Client: What is the most distinctive residue at this site?

Consultant: A methionine on one of the target's helices, with an aspartate and glutamines nearby. The target is a periplasmic protein from Gammaproteobacteria, or possibly one domain of it.

Client: I have a 68-residue minibinder against it.

Target: MKMKLMAAFLTAVCSFSASPISWACSYDGQFANPFSESYPGALDVAMATQQALNARTISELSKLEGEEGLRRASGWLQLLADEYSAELKGAYIYIVDNQLWSQLDTNNKLVIHSQPPEINKKVFLLTEVSLHSIVSKRLSWQEAEKLGLVWKS

Starting binder: NMYDEMSPREQLRFLRRKRREYRRKIRELEARIAAGEASEALEAELERLRRMYSISEEFIREVREKLQ

The predicted pose of the binder on its target:
Amino acid sequence: MKMKLMAAFLTAVCSFSASPISWACSYDGQFANPFSESYPGALDVAMATQQALNARTISELSKLEGEEGLRRASGWLQLLADEYSAELKGAYIYIVDNQLWSQLDTNNKLVIHSQPPEINKKVFLLTEVSLHSIVSKRLSWQEAEKLGLVWKS
Amino acid sequence: NMYDEMSPREQLRFLRRKRREYRRKIRELEARIAAGEASEALEAELERLRRMYSISEEFIREVREKLQ
Repeated sequence: MKMKLMAAFLTAVCSFSASPISWACSYDGQFANPFSESYPGALDVAMATQQALNARTISELSKLEGEEGLRRASGWLQLLADEYSAELKGAYIYIVDNQLWSQLDTNNKLVIHSQPPEINKKVFLLTEVSLHSIVSKRLSWQEAEKLGLVWKS
Repeated sequence: NMYDEMSPREQLRFLRRKRREYRRKIRELEARIAAGEASEALEAELERLRRMYSISEEFIREVREKLQ
């Protein structure tokens, strides 16, 4: 069975209502529900990310799974929050390719692996490679937004 | 990635739907700017949507070539 088949199911459910099944991220090692609701904008940011990779605007990122991958992403999210707190205040951050929710509260405290947001919350979507490109200073937040690599939903 | 699991014909349908969505949103923002709602934020969003429209056209061309 091709690994891509499971990713296709996640995209197919992006228009569905919220599911009662618990959300999981790929770093937990827990079984992800393939019928979990996707979030609006996830495919848009994936398309922009692939175009940027094709154009070599950003560089590919080696995959790192499990607890090590979560630690790496968490460190990058903390760097992002430290530098761009004004843009991220009170917002949720969704790393679409890892299905990882995080929240930066109004006191700039970062909560990794948060619950998904309720209605009417500010949400920023990006891929892990785009997160890395921003925190490594390849791109600024503003440049990433213009390229569609950060998507406000 | 649902997109990667689609057939080329399904990918084309999806991409054409996204292109229509981008065009609709672009027209809406252009109308708001013409009505006097211009701001740096609105113009930045419009520029981003125009880029997304262009990306969708690029991907549509690539998928069409696979269907020949």

Consultant: Every structure and outcome here comes from prediction, and no affinity is measured. Each variant is compared with the parent, the best design so far.

Client: What does I55L do? Binder Ile55, in helix 2, rests against target Gln51.

Consultant: It is predicted to be deleterious. No reliable pose emerges, so the contacts cannot say why. Perhaps this spot prefers isoleucine's branching near the backbone.

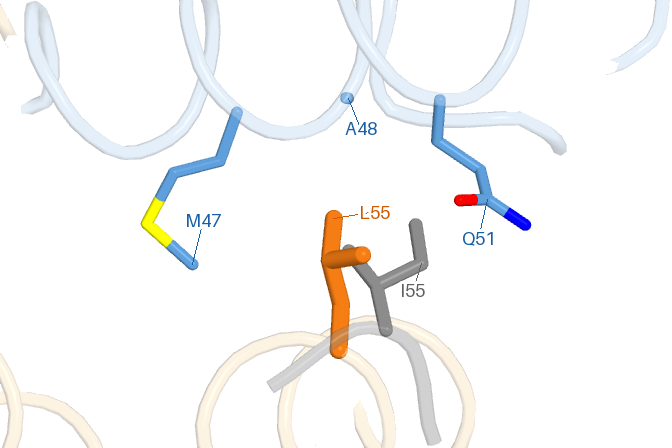
I55L beside target Met47, Ala48 and Gln51, with the old side chain gray, the new one orange and the target blue. In every panel, a dashed line is a polar contact in that particular model; the description keeps to bonds found in a majority of the models.

Client: And E5R, where the binder's N-terminal loop makes no lasting contact?

Consultant: It is predicted to be neutral. Arginine finds no partner either, which probably makes the charge reversal unimportant.

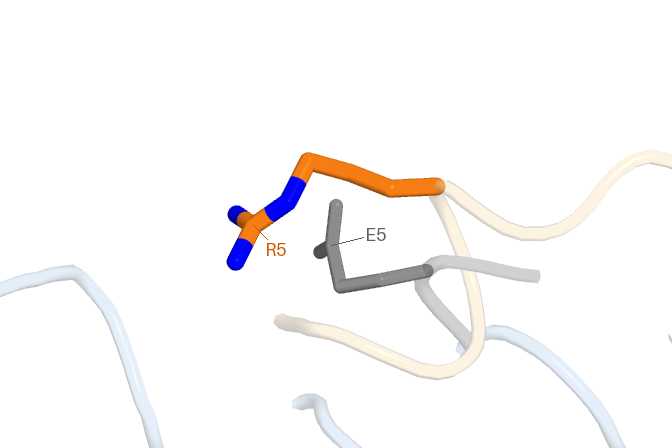
E5R, with no target residue close enough to draw.

Client: Suppose E5R comes with M2F and S56N. Binder Met2 is also free of the target, while Ser56 grazes target Met47.

Consultant: That variant ranks lower, and its pose is uncertain. E5R is tolerated alone, so suspicion falls on the other mutations, without separating them.

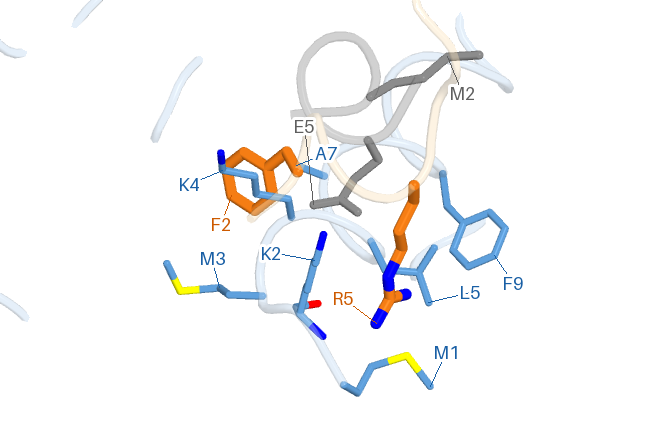
M2F and E5R laid onto the parent's pose, near target Met1 to Leu5, Ala7 and Phe9.

Client: What about R51H? Binder Arg51, in helix 2, lies against target Leu147.

Consultant: Computed binding goes up sharply, and this becomes the parent. Histidine keeps the Leu147 contact while the binder shifts, its Phe59 reaching target Leu5 and its Leu15 easing off target Met47. A compact ring may suit the leucine better than a long, charged chain.

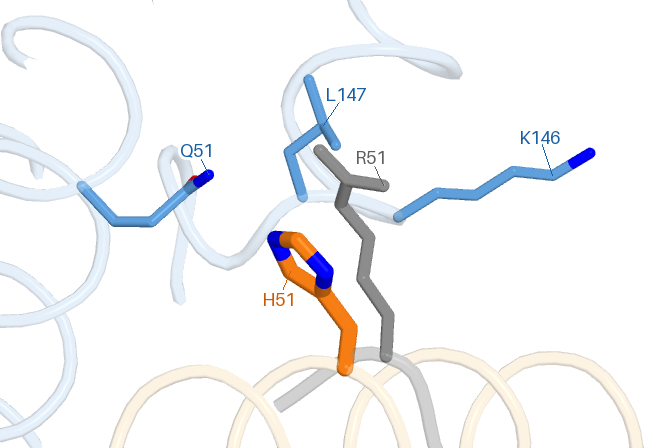
R51H with target Gln51, Lys146 and Leu147.

Client: Then R48K? Binder Arg48, a helical turn away, touches target Gly148 and Trp151.

Consultant: It comes out ahead in the prediction and is carried forward. Lysine holds the same contacts, though the pose moves and binder Phe59 leaves target Leu5. The slimmer tip may fit better beside the tryptophan, but the contacts do not settle it.

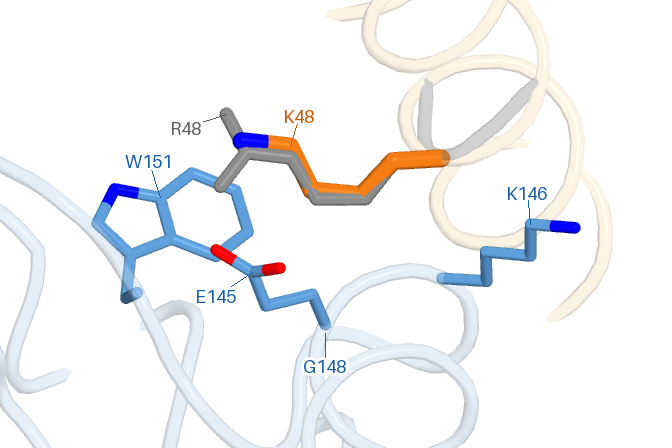
R48K with target Glu145, Lys146, Gly148 and Trp151.

Client: How does Y3E fare? Tyr3, in the binder's loop, hydrogen-bonds to the backbone of target Asp28.

Consultant: It is predicted to impair binding. Glutamate makes no stable contact, and the binder repositions. Losing the ring and its hydrogen bond probably removes an anchor for the loop.

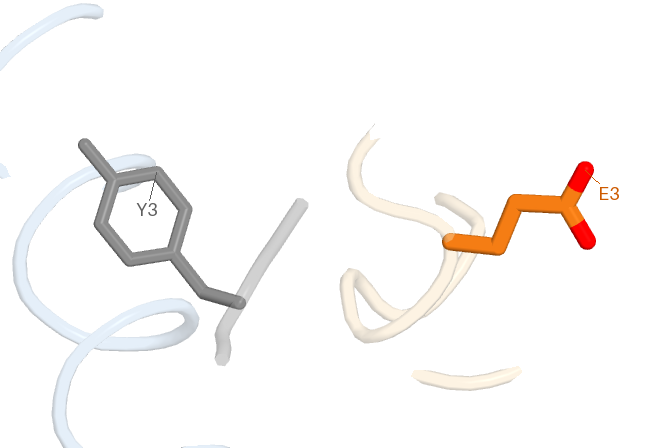
Y3E, with no target residue within drawing range.

Client: And S56L, where the serine in binder helix 2 only brushes target Met47?

Consultant: It falls far behind in the prediction. Leucine does pack against Met47, but the pose changes and binder Phe14 and Lys18 lose that methionine. The extra bulk seems to displace existing partners.

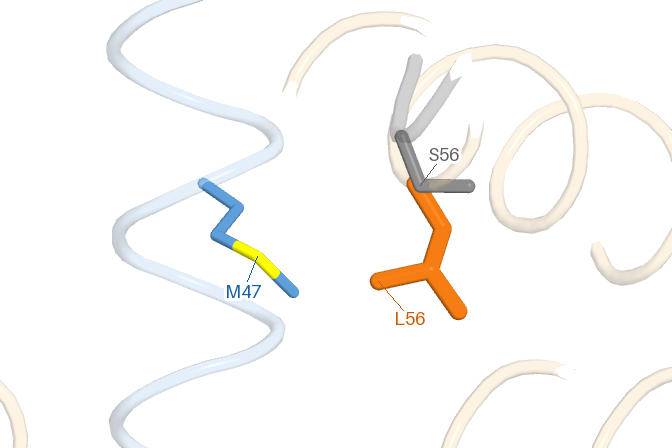
S56L next to target Met47.

Client: What happens with M6Y? Met6, in the binder's loop, sits on target Pro34 and Phe35.

Consultant: It ranks about level, so Met6 stays. Tyrosine keeps Phe35 and hydrogen-bonds to the target backbone there and at Ser36. Binder Phe14 loses target Met47 as the pose shifts, so gains and losses may cancel.

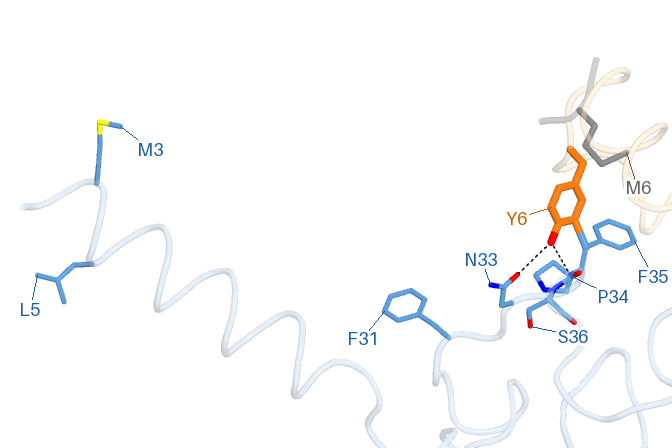
M6Y among target residues including Pro34, Phe35 and Ser36.

Client: Take D4Q, R13L and E58P together. Binder Asp4 and Arg13 have no regular partners, and Glu58 just reaches target Gln51.

Consultant: Computed binding goes down. None of the new residues engages the target, and binder Phe14, Lys18 and Ile55 come off target Met47. Proline may distort helix 2, though its effect is not isolated.

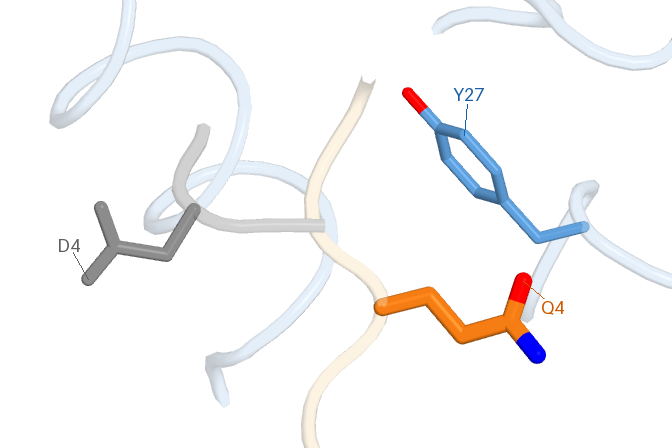
D4Q near target Tyr27.

Client: What of H51N, replacing the binder histidine against target Leu147?

Consultant: It is predicted to be strongly deleterious. Asparagine hydrogen-bonds to the Leu147 backbone but gives up the packing, and the pose moves. That suggests the ring's surface matters, and a hydrogen bond alone cannot replace it.

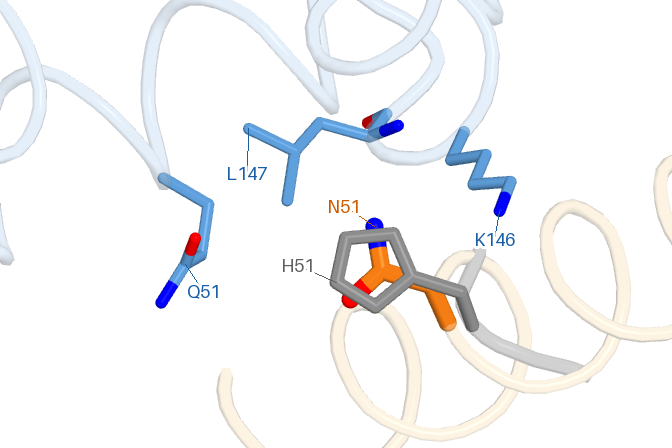
H51N with target Gln51, Lys146 and Leu147.

Client: And Q11D, K18F and E62Q? Binder Lys18, in helix 1, forms a salt bridge with target Asp44 and touches Met47. Gln11 and Glu62 have no steady contacts.

Consultant: The combination ranks much lower. Phe18 lies on target Leu43 and Met47, while binder Phe14 loses Met47 and the other new residues stay unengaged. The missing salt bridge is a plausible cause, although the mutations are not separated.

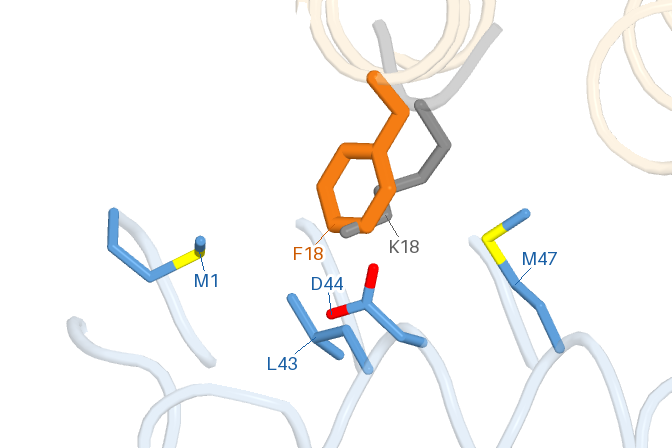
K18F with target Met1, Leu43, Asp44 and Met47.

Client: Does K66R matter? Lys66, near the binder's C-terminus, holds nothing on the target.

Consultant: Computed binding is essentially unchanged. Arginine reaches target Met3 in a shifted pose, but this peripheral contact apparently adds little.

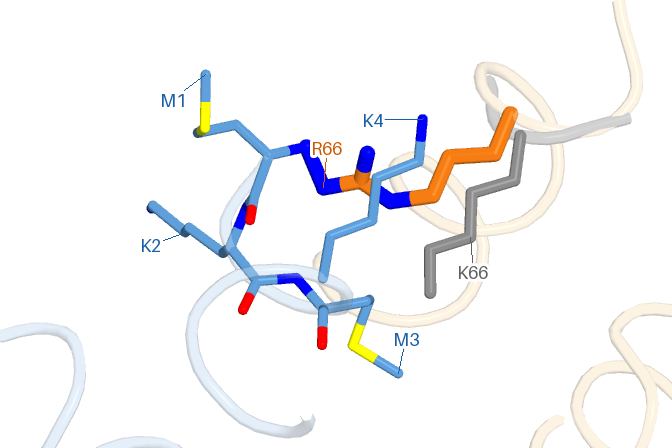
K66R near target Met1, Lys2, Met3 and Lys4.

Client: How about Y3F, E5F and L15F? Binder Tyr3 bonds to the target's Asp28 backbone, Glu5 is unengaged, and Leu15 skims target Met47.

Consultant: Together they are predicted to improve binding, giving a new parent. Phe3 covers target Ala46 and Met47, Phe5 meets Asn33 and Phe35, and Phe15 settles on Met47. As the pose shifts, binder Met2 gains target Ala46, Thr49 and a backbone hydrogen bond to Gln50, while Met6 leaves Phe35. Burying more nonpolar surface probably helps, but no single mutation can take the credit.

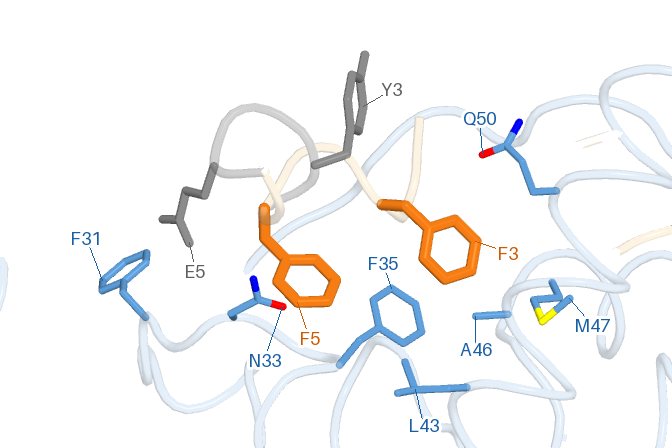
Y3F and E5F with target residues including Asn33, Phe35, Ala46 and Met47.

Client: And I55V? Binder Ile55 now contacts target Met47, Ala48 and Gln51.

Consultant: It is predicted to be neutral, so isoleucine remains. Valine loses Ala48 but keeps the others. Unlike leucine, it shares isoleucine's beta branching, which may explain the tolerance, though the parents differ.

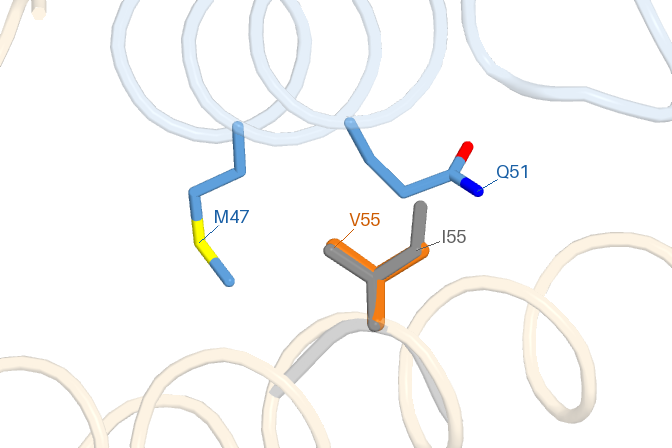
I55V with target Met47 and Gln51.

Client: Consider M2H, S56M and F59L. Binder Met2 touches target Phe35, Ala46, Thr49 and Gln50. Ser56 grazes Met47, and Phe59 spans Met47, Gln50 and Gln51.

Consultant: Computed binding drops steeply. His2 hardly reaches Gln50, and Leu59 loses hold of the target. Met56 presses on Met47, while binder Tyr22 stops packing there and on Asp44. Lost packing and crowding could both contribute.

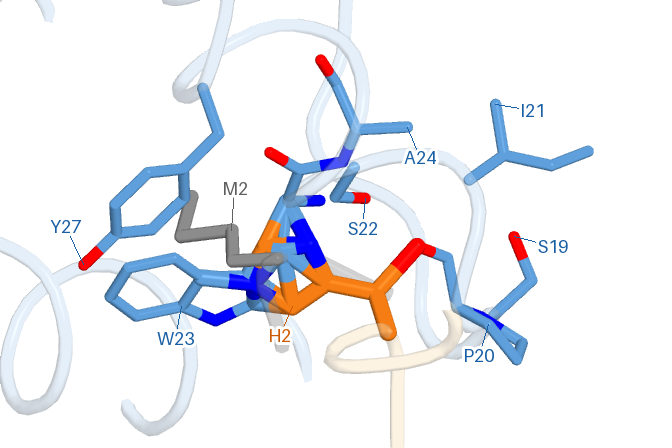
M2H near target Ser19 to Ala24 and Tyr27.

Client: What about F5L, M52S and F59I? Binder Phe5 lies on target Asn33 and Phe35, Met52 on Asp44, Ala48 and Trp151, and Phe59 on Met47 and the glutamines.

Consultant: This variant ranks far lower. Leu5 moves to target Phe31, Ser52 offers only a hydrogen bond to Asp44, and Ile59 retains just Met47. The binder's Lys18 salt bridge also goes. The smaller side chains likely leave the interface underfilled, with the blame undivided.

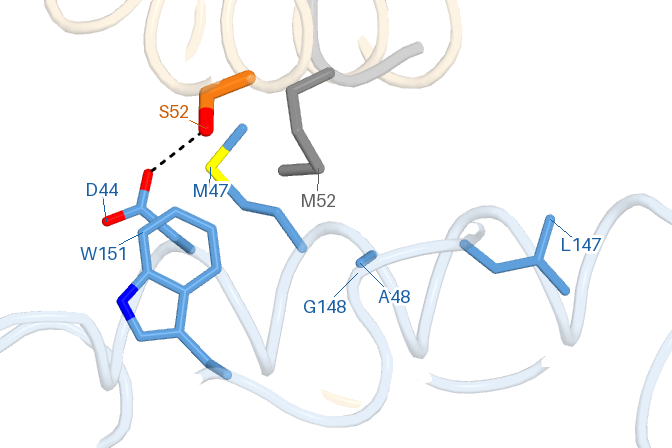
M52S with target residues including Asp44, Ala48 and Trp151.

Client: And M52A, S56R and F59L, from those same binder contacts at Met52, Ser56 and Phe59?

Consultant: They come out well behind in the prediction. Ala52 loses its contacts, although Leu59 keeps phenylalanine's partners this time. Arg56 touches target Met47 and forms a salt bridge with Asp44, while binder Lys18 loses its own. Arginine may simply compete for the aspartate, and the gap at position 52 may add to the cost.

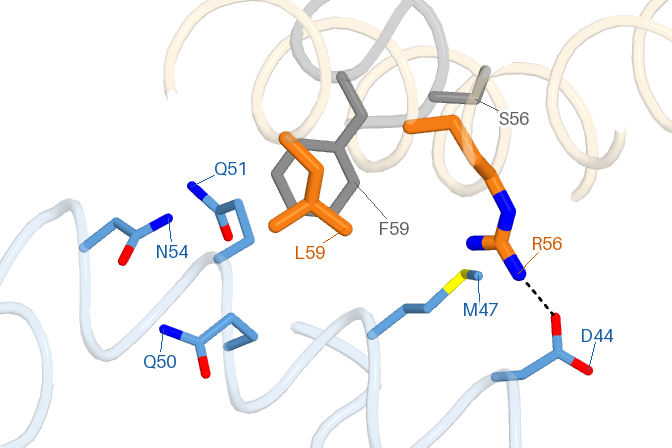
F59L and S56R with target Asp44, Met47, Gln50, Gln51 and Asn54.

Client: What does S56W do alone, at the binder serine bordering target Met47?

Consultant: It is predicted to impair binding severely. Tryptophan contacts Met47, but the binder shifts. Its Met2 loses target Thr49 and the Gln50 hydrogen bond, and its Phe3 leaves Ala46. Every variant enlarging position 56 ranks lower, suggesting there is little room.

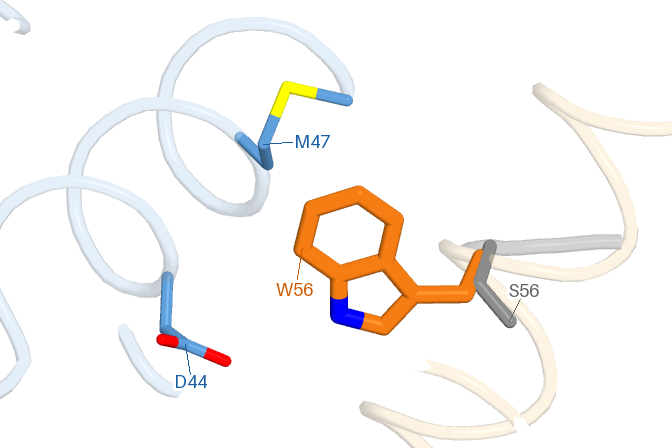
S56W with target Asp44 and Met47.

Client: And Y22E? Binder Tyr22, in helix 1, hydrogen-bonds to target Asp44 and packs against it and Met47.

Consultant: Computed binding goes down. Glutamate puts a negative charge beside Asp44, and binder Phe14 and Lys48 lose target Met47 and Gly148, respectively. Repulsion and the missing ring probably both count.

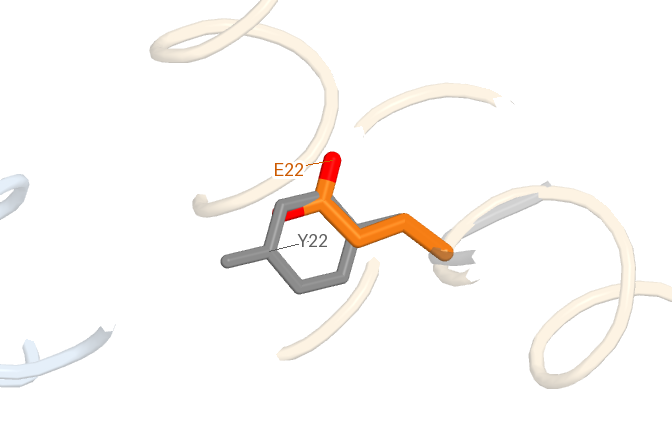
Y22E, with no target residue near enough to show.

Client: Which design is best overall?

Consultant: The one carrying R51H, R48K, Y3F, E5F and L15F. It ranks far above the start, with a confidently predicted interface.

Final binder: NMFDFMSPREQLRFFRRKRREYRRKIRELEARIAAGEASEALEAELEKLRHMYSISEEFIREVREKLQ

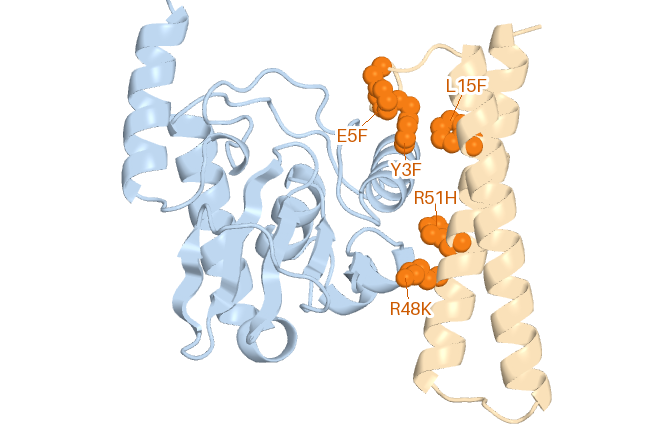
The final complex, with the target pale blue, the binder pale orange and the mutated side chains as orange spheres.

Client: So what does this target want from a binder?

Consultant: The predictions favor a nonpolar, largely aromatic surround for target Met47, built from binder Phe3, Phe14, Phe15, Tyr22, Phe59 and a beta-branched residue at 55. Target Asp44 is served by the binder's Lys18 charge and Tyr22 hydroxyl.

Beside target Leu147 and Trp151, they favor binder His51, whose ring packs and, in the final model, also hydrogen-bonds to the Leu147 backbone, along with Lys48 and a long nonpolar side chain such as Met52. Binder Met2 and Phe5 extend the interface to target Phe35, although support for positions 2, 5, 15, 18, 52 and 59 comes from contacts and combined mutations.

The predictions argue against enlarging binder Ser56, placing glutamate at 3 or 22, and trading broad packing for an isolated hydrogen bond.